Minibinder variants against a Bacillaceae minor capsid protein

A tryptophan on a short strand stood out in the binding site of the target, a minor capsid protein from Bacillaceae. Tyrosines lay nearby, and helices bearing aliphatic side chains formed much of the remaining surface. All structures and outcomes here were computed by structure prediction, and none was measured in a laboratory.

Target sequence: MTHVKITIDTKRVGPKLINATKKARYVVTEQILKDSNHFIPFDQGDLMKSGIRASQLEDGKVIWDMPYARFLYYGVRMNFSKDTNPYAGPLWYERAQSAYGGDWIKVAERAVRAEL

Starting binder, 93 residues: MESSEFEEYRDSKFIVDEYYDYMIKWITFKILMPELVQEFKDAIKENPGNKKYLIEAFKALAEFLAKQSSDSFDFEFYKKFAEELAEELKSVQ

Predicted complex (target, then binder):
């Protein structure tokens, strides 16, 4: 009697999950950086550029590494010009998250599906 | 403000991390597990005599993947999702 056997390759499932997570992390982190920078005033161009320079997208870290970056983020004793960017102000990540957080989830889902 | 306190402010980076990483891990698990369930459904259909073994194998694999994907505070959420999918295997003919 001949048996038909189907072997589930469980050995590949863990690495597949890890790789899909890794690829999605990079793409989402890049999108967060871009969207957050939308809320940084143009007269803070060095702050915006530091995000591009210092971020570790493979590790899921968006980093603005200018002196006093955390101080600027919370807006302590700061007035932000809106002359060239009406969205400019403190809390640029949190405001981006409020505006685009749902889109970031969709970016993650798309990236994961492309790798699975 | 002391000199050391001022220098602490000077080097104060702003870092955003980890918050979306747990969401990405969940999204990956949520998308992968139904695909894995379908592979087990197909295996049960090809080998009906192994149904009980295959259900227990799925549960063990899913628990391992849930542990790999979660941390201590959300492991039960992952595990419950996988157990609900495991119930689908019981109805395979």
């Amino acid at each position: 009697m001949t048996h038909v056997k189907i072997t589930i390759d469980t050995k590949r499932v863990g690495p597949k999950l890890i790789n899909a997570t890794k690829k999605a992390r990079y793409v989402v982190t890049e999108q967060i950086l871009k969207d957050s920078n939308h809320f940084i005033p143009f007269d803070q161009g060095d702050l915006m550029k530091s995000g591009i320079r210092a971020s570790q997208l493979e590790d899921g870290k968006v980093i603005w590494d200018m002196p006093y970056a955390r101080f600027l983020y919370y807006g302590v004793r700061m007035n932000f010009s809106k002359d060239t960017n009406p969205y400019a102000g403190p809390l640029w990540y949190e405001r981006a998250q409020s505006a685009y957080g749902g889109d970031w989830i969709k970016v993650a889902e798309r990236a994961v599906r492309a790798e699975l | 403000m002391e000199s050391s306190e001022f220098e602490e402010y000077r080097d104060s980076k702003f870092i955003v991390d980890e918050y979306y990483d747990y969401m990405i891990k969940w999204i990956t698990f949520k998308i992968l597990m139904p695909e894995l369930v379908q592979e087990f459904k197909d295996a049960i259909k090809e080998n009906p005599g192994n149904k009980k073994y295959l259900i227990e194998a799925f549960k063990a694999l899913a628990e391992f993947l849930a542990k790999q994907s979660s941390d201590s505070f959300d492991f039960e959420f992952y595990k419950k999702f996988a157990e609900e999918l495991a119930e689908e295997l019981k109805s395979v003919q």

In the starting model, the binder's first helix lay against target Y68 and F71, its strand paired with target V62 and W64, and its second and third helices covered a largely hydrophobic helical surface. Each variant was built on and compared with the best design so far, called the reference. All changes were in the binder.

1. The interface after Y9F+I27Y+Q68Y was predicted to be much less stable, and the starting design remained the reference. In the first helix, F9 gave up the tyrosine's packing on target Y68 and F71 and only grazed R70. Y27 still met target E109 and V112, while binder Y68 added target L17 to its contact with I18. Hydrogen bonds from binder S12 to target A69 and from binder T28 to target T21 disappeared. The new bulk may have disturbed the fit, but no single change could be blamed.

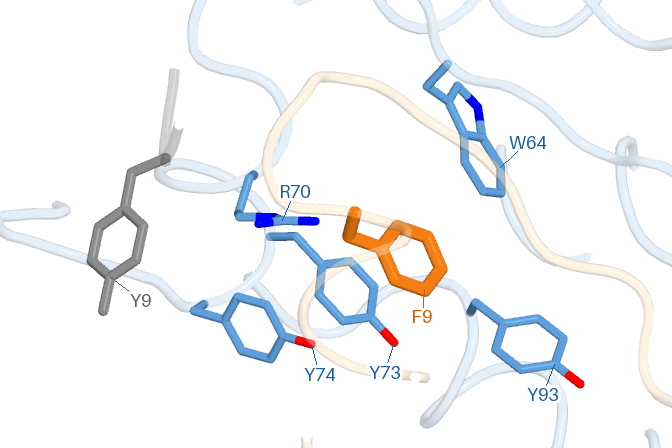
Y9F near target W64, R70 and Y73, with the old binder laid onto the new pose, the old side chain gray, the new one orange and target residues blue. Here and below, any dashes link polar atoms that lie close in one sampled model; the description keeps to bonds found in a majority of the models.

2. The sequence containing D21L was predicted to bind far more loosely and was dropped. D21, in the second helix, had formed a salt bridge with target R25. Leucine could only pack against the arginine, and binder Y9 also lost target Y68. Leaving R25 without an acidic partner was a plausible cause.

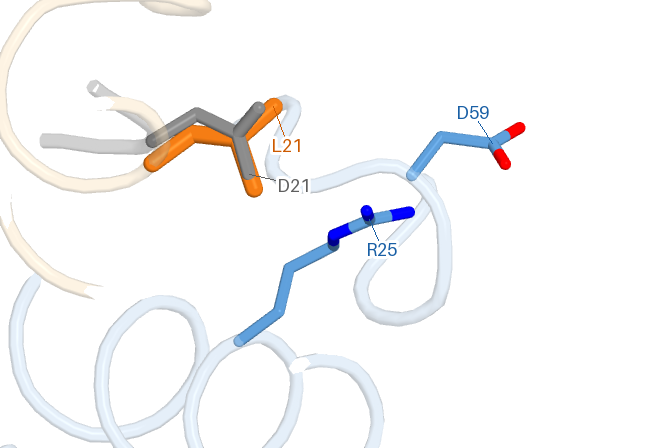
D21L beside target R25 and D59.

3. The modeled complex suggested that F14L left binding about the same, so the reference stood. On the binder strand, leucine kept the backbone hydrogen bond to target W64 and the packing on W64, A69 and Y73, and it added R70 and W92. This aromatic pocket apparently did not require a ring in return.

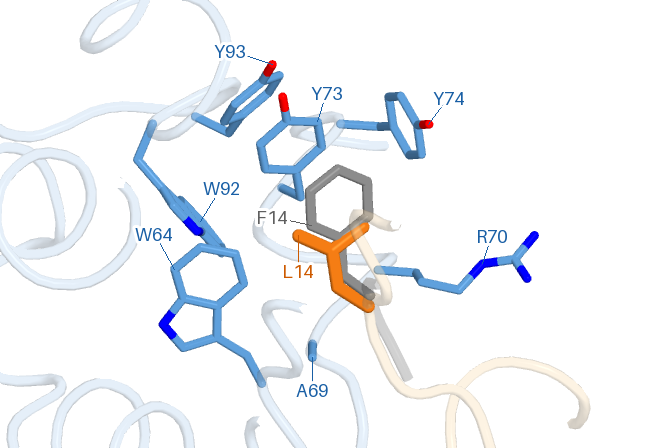
F14L among target W64, A69, R70, Y73 and W92.

4. The interface after F14V was computed to be about as stable as before, and the change was not kept. Valine, which suits strands, preserved phenylalanine's contacts and added target R70, although binder R10 lost its backbone bond to target Y68. Even a small hydrophobic side chain seemed adequate here.

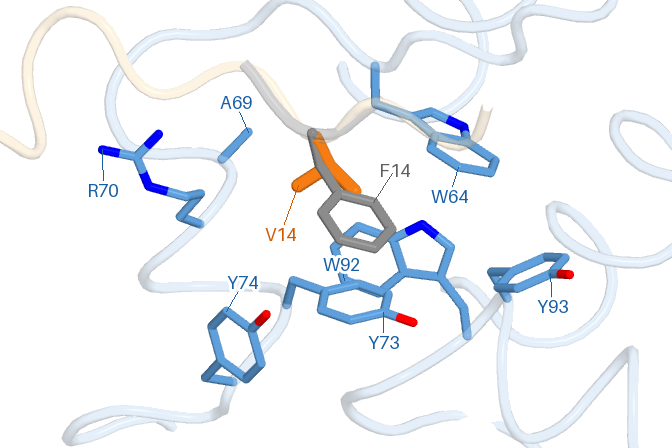
F14V among target W64, A69, R70 and Y73.

5. The sequence containing Y9W+F29V+E35L was predicted to bind much more loosely and was set aside. W9 lay on target P67 instead of Y68 and F71. In the second helix, V29 lost a marginal contact with target L17, while L35 settled onto L116. The pose shifted, breaking the salt bridge from binder D21 to target R25 and separating binder Y20 from target W104. Any of the changes could have driven the shift.

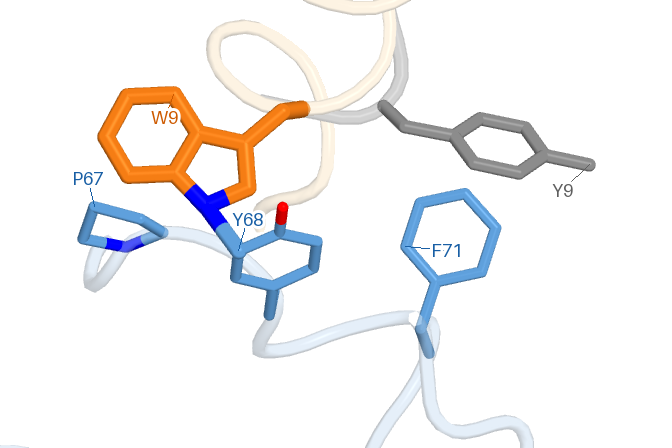
Y9W near target P67, Y68 and F71.

6. The model suggested that E39R made little difference to binding, and the reference was retained. In the second helix, the glutamate had only brushed target I8, and the arginine only brushed D9 and V13. Such a peripheral position probably explained why a charge reversal was tolerated.

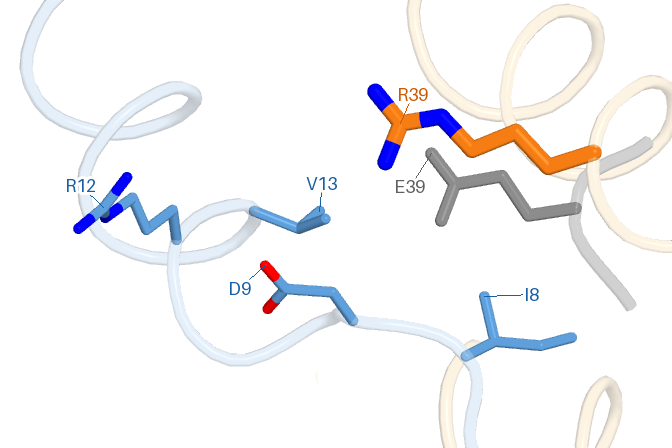
E39R near target I8, D9 and V13.

7. The interface after S69F was predicted to be less stable, and the change was discarded. This third-helix serine had scarcely reached target L17, whereas phenylalanine packed on both L17 and I18. The added contacts did not explain the decline, though a rigid ring may have fitted awkwardly.

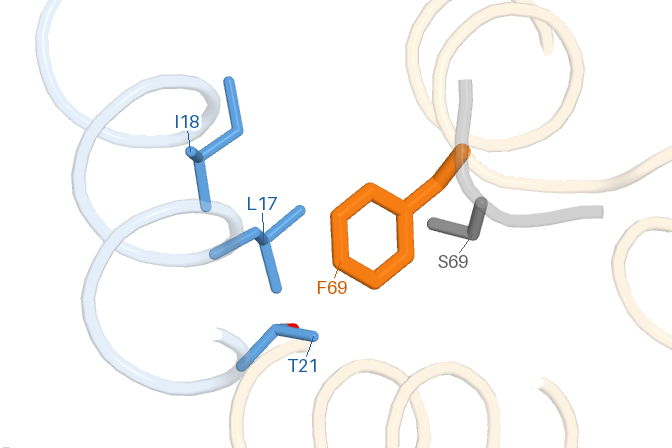
S69F against target L17, I18 and T21.

8. The sequence containing V16L+E35D+L36K was expected to bind far more loosely and was not kept. In the reference, V16 paired with target V62 and packed on Y93, E35 skimmed target K16 and L116, and L36 covered target V13. The variant could not be placed on the target with confidence, so its contacts were unknown. Lysine against a hydrophobic patch and a poorer strand fit were both possible causes.

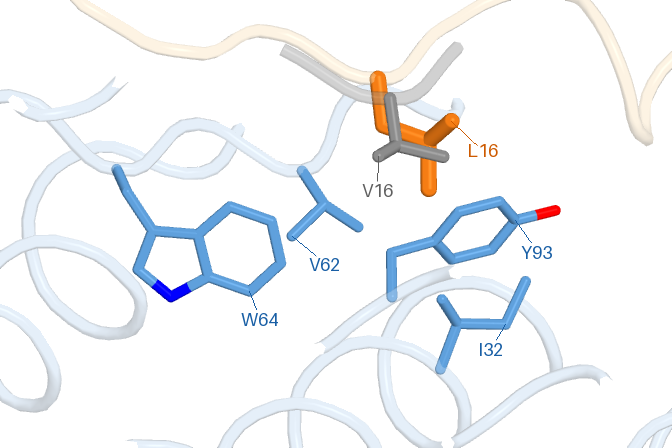
V16L near target I32, V62, W64 and Y93.

9. The modeled complex suggested that Y19P tightened binding, and this variant became the reference. In the loop after the binder strand, tyrosine had packed on target Y93, while proline only lightly touched I32, G60 and Y93. Its neighbors gained instead: binder D17 formed a salt bridge with target K61, E18 packed on target G60, and Y20 reached target V28. Proline restricts the backbone and may have held the loop in a shape that suited the site.

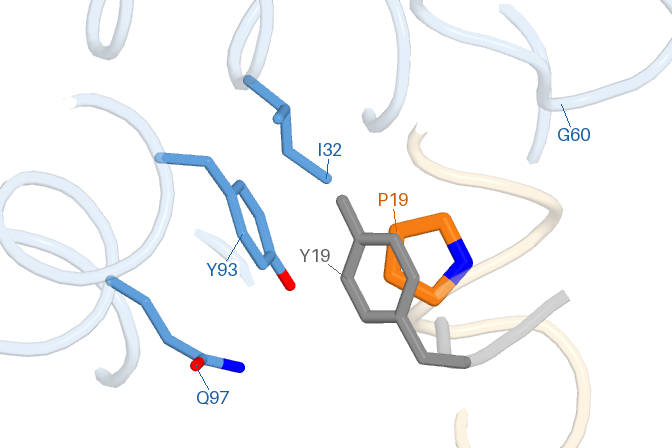
Y19P near target I32, G60 and Y93.

10. The interface after D21L+Q68L was predicted to be more stable, and both changes were carried forward. L21 lost the salt bridge to target R25, but binder E18 now formed one. In the third helix, L68 kept target I18 and added G14, where the lack of a side chain leaves room for close packing. The replacement salt bridge, perhaps enabled by P19, could explain the contrast with variant 2, although Q68L was never tested alone.

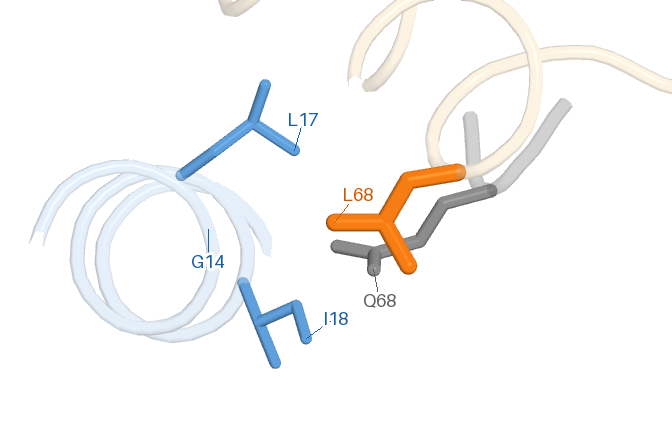
Q68L against target G14, L17 and I18.

11. The sequence containing Y9F was predicted to bind with about the same tightness, so the reference stood. Phenylalanine packed on target Y68 and F71 just as tyrosine had. The hydroxyl appeared dispensable, which hinted that the loss in variant 1 involved its other changes.

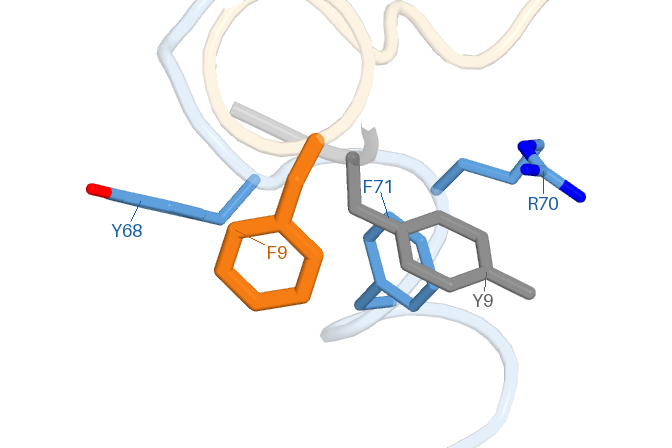
Y9F beside target Y68, R70 and F71.

12. The model suggested that F6M+L21Q+A43F greatly loosened binding, and the changes were dropped. M6 still packed on target Y68, Q21 lost the faint contact with target R25, and F43, in the second helix, moved from target I8 to I6. Binder T28 lost its hydrogen bond to target T21, and binder L65 left target V13 and L17. The larger residue at 43 might have unseated the helices, but it was not isolated.

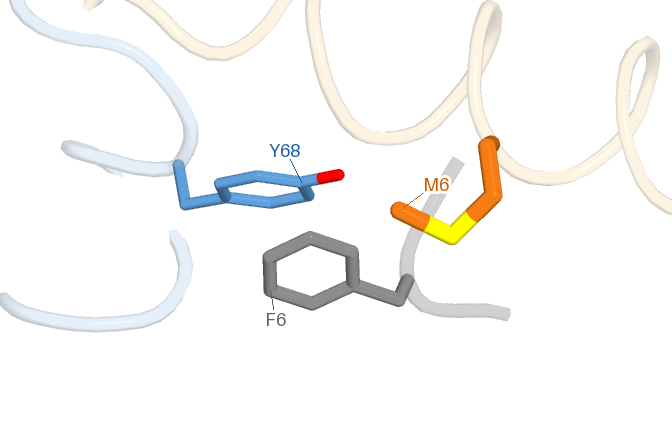
F6M beside target Y68, with the old binder laid onto the new pose.

13. The interface after T28S was computed to be about as stable as before, and threonine was retained. In the second helix, serine kept the hydrogen bond to target T21 and the packing on V112 but no longer met L17. The hydroxyl seemed to matter more than the methyl group.

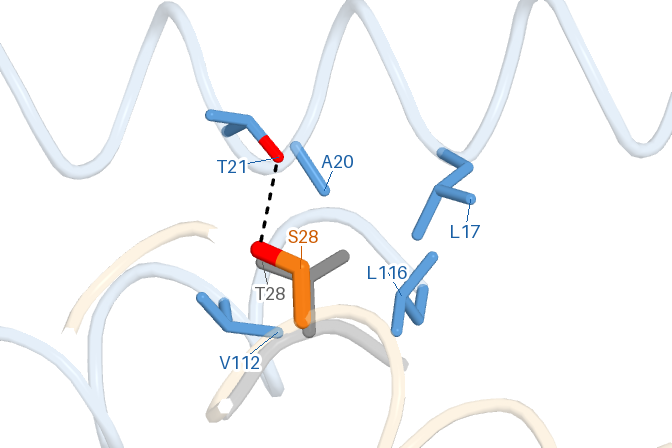
T28S among target L17, T21 and V112.

14. The sequence containing R10K+F14T+L61R was predicted to bind much more loosely and was rejected. K10 kept arginine's contacts with target Y68. T14 still met target W64 and Y73 but exchanged packing on A69 and R70 for hydrogen bonds to their backbone, while binder S12 lost its bond to A69. In the third helix, R61 barely reached target T10, which leucine had covered. Polar groups at these formerly hydrophobic positions were plausible causes, though their effects could not be separated.

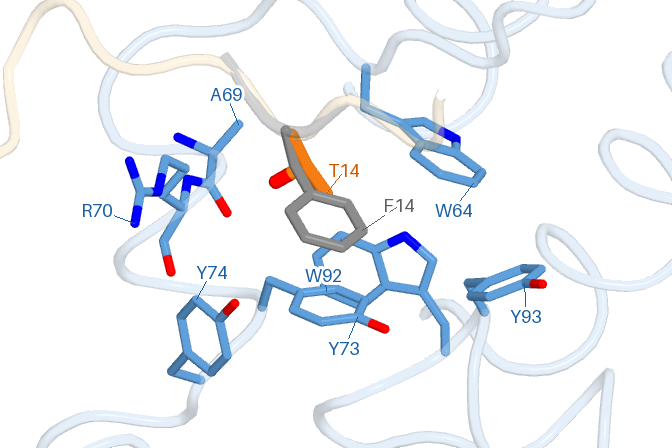
F14T among target W64, A69, R70 and Y73.

15. The modeled complex suggested that F29I+E46S loosened binding greatly, and the reference was unchanged. Neither new residue in the second helix touched the target steadily, and of the old pair only F29 had grazed target L17. Yet binder I24 lost target R25, T28 lost its bond to target T21, and L32 lost target V13. Direct contacts explained little. F29 may have supported the binder's own fold, which would also fit variant 5.

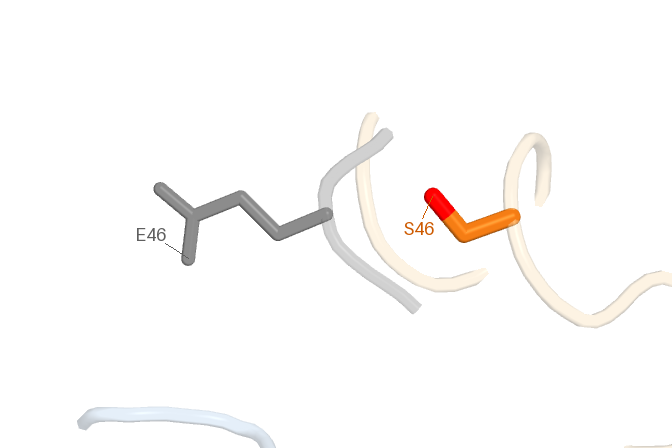
E46S, with the old binder laid onto the new pose and no target residue close enough to draw.

16. The interface after F14L+L32H+S69M was predicted to be more stable, and this variant became the reference. L14 again added target W92. In the second helix, H32 gave up target V13, kept L17 and L116, gained K16 and E115, and hydrogen-bonded to the backbone of V112. Histidine can both pack and hydrogen-bond, which may have suited this partly charged edge. M69 packed on target L17, perhaps adapting better than the ring in variant 7. F14L alone had been neutral earlier, but the gain could not be assigned to one change.

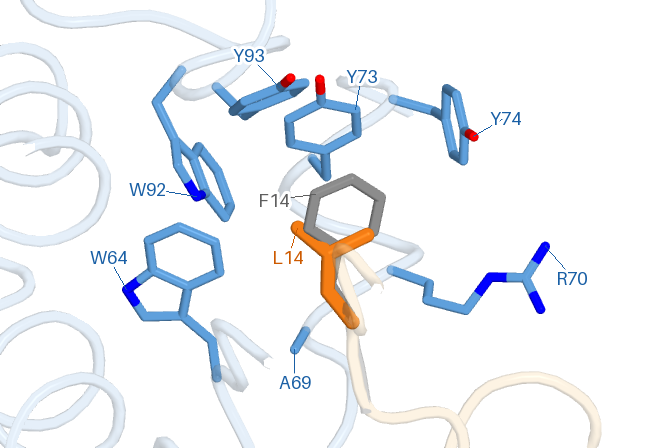
F14L among target W64, A69, R70, Y73 and W92.

17. The sequence containing E5P+R10E was predicted to bind about as tightly as the reference and was not adopted. Position 5 made no steady target contact before or after. E10 only skimmed target P67 and Y68, where arginine had packed on Y68. These first-helix side chains seemed to contribute little.

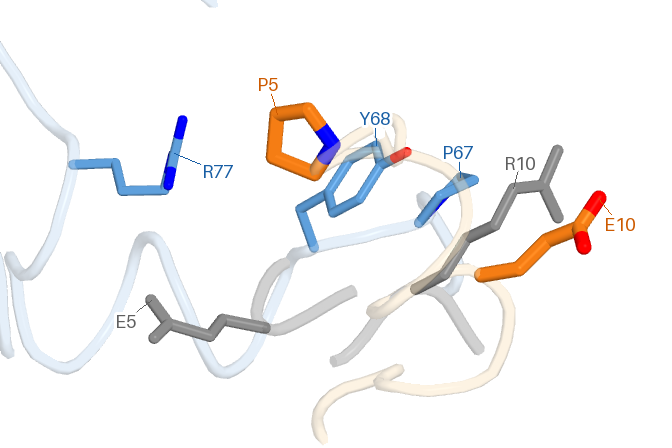
R10E and E5P, with target P67, Y68 and R77.

18. The model suggested that I24Q+T28M loosened binding sharply, and the reference stood. In the second helix, I24 had nestled among target T21, A24, R25 and V28, but glutamine held none of them. M28 kept target L17 while losing V112 and the hydrogen bond to T21. The pose shifted, and binder Y20 left target I32 and Q97. A polar residue on a hydrophobic patch and a long residue in place of a small hydroxyl-bearing one could each have contributed.

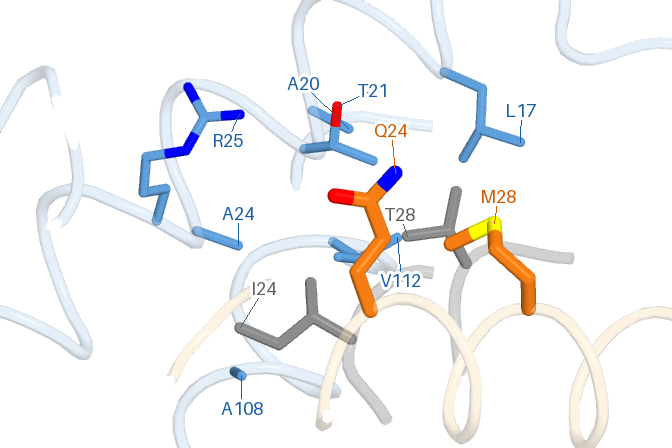
I24Q and T28M near target L17, T21, A24, R25 and V112.

The best design overall was variant 16, carrying F14L+Y19P+D21L+L32H+Q68L+S69M. It was predicted to bind far better than the starting design, with a confidently modeled interface.

Final sequence: MESSEFEEYRDSKLIVDEPYLYMIKWITFKIHMPELVQEFKDAIKENPGNKKYLIEAFKALAEFLAKLMSDSFDFEFYKKFAEELAEELKSVQ

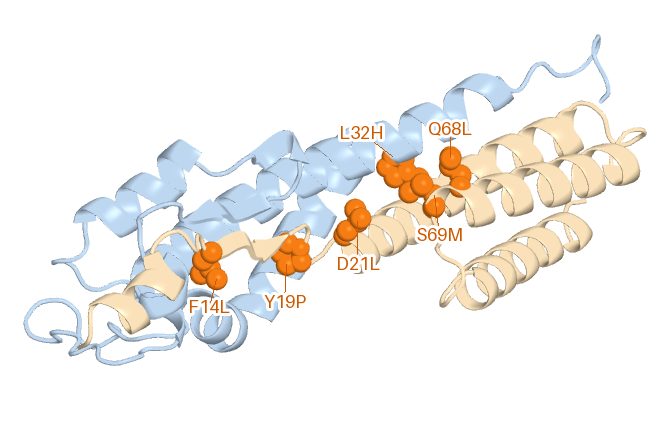
The final complex, with the target pale blue, the binder pale orange and side chains that differ from the start as orange spheres.

For this target, the predictions favored a binder strand paired with target V62 and W64, with a hydrophobic residue at binder 14, where phenylalanine, leucine and valine all served. They favored proline at binder 19, with Y20 on target I32 and W104, and an acidic partner for target R25 from binder 18 or 21. Tyrosine or phenylalanine at binder 9 suited target Y68 and F71.

On the helical surface, the favored designs kept aliphatic residues at binder 24, 27, 31, 36, 61 and 65, and a small hydroxyl-bearing residue at 28. The hydrogen bond from that residue to target T21 was missing in several of the poorest variants. Binder H32, L68 and M69 were favored as parts of combinations. The predictions argued against phenylalanine at 69 and against leaving target R25 unpaired. Less directly, since these changes came in groups, they argued against polar or charged residues at binder 14, 24, 36 and 61, added bulk at 9, 27, 28 and 43, and replacement of F29.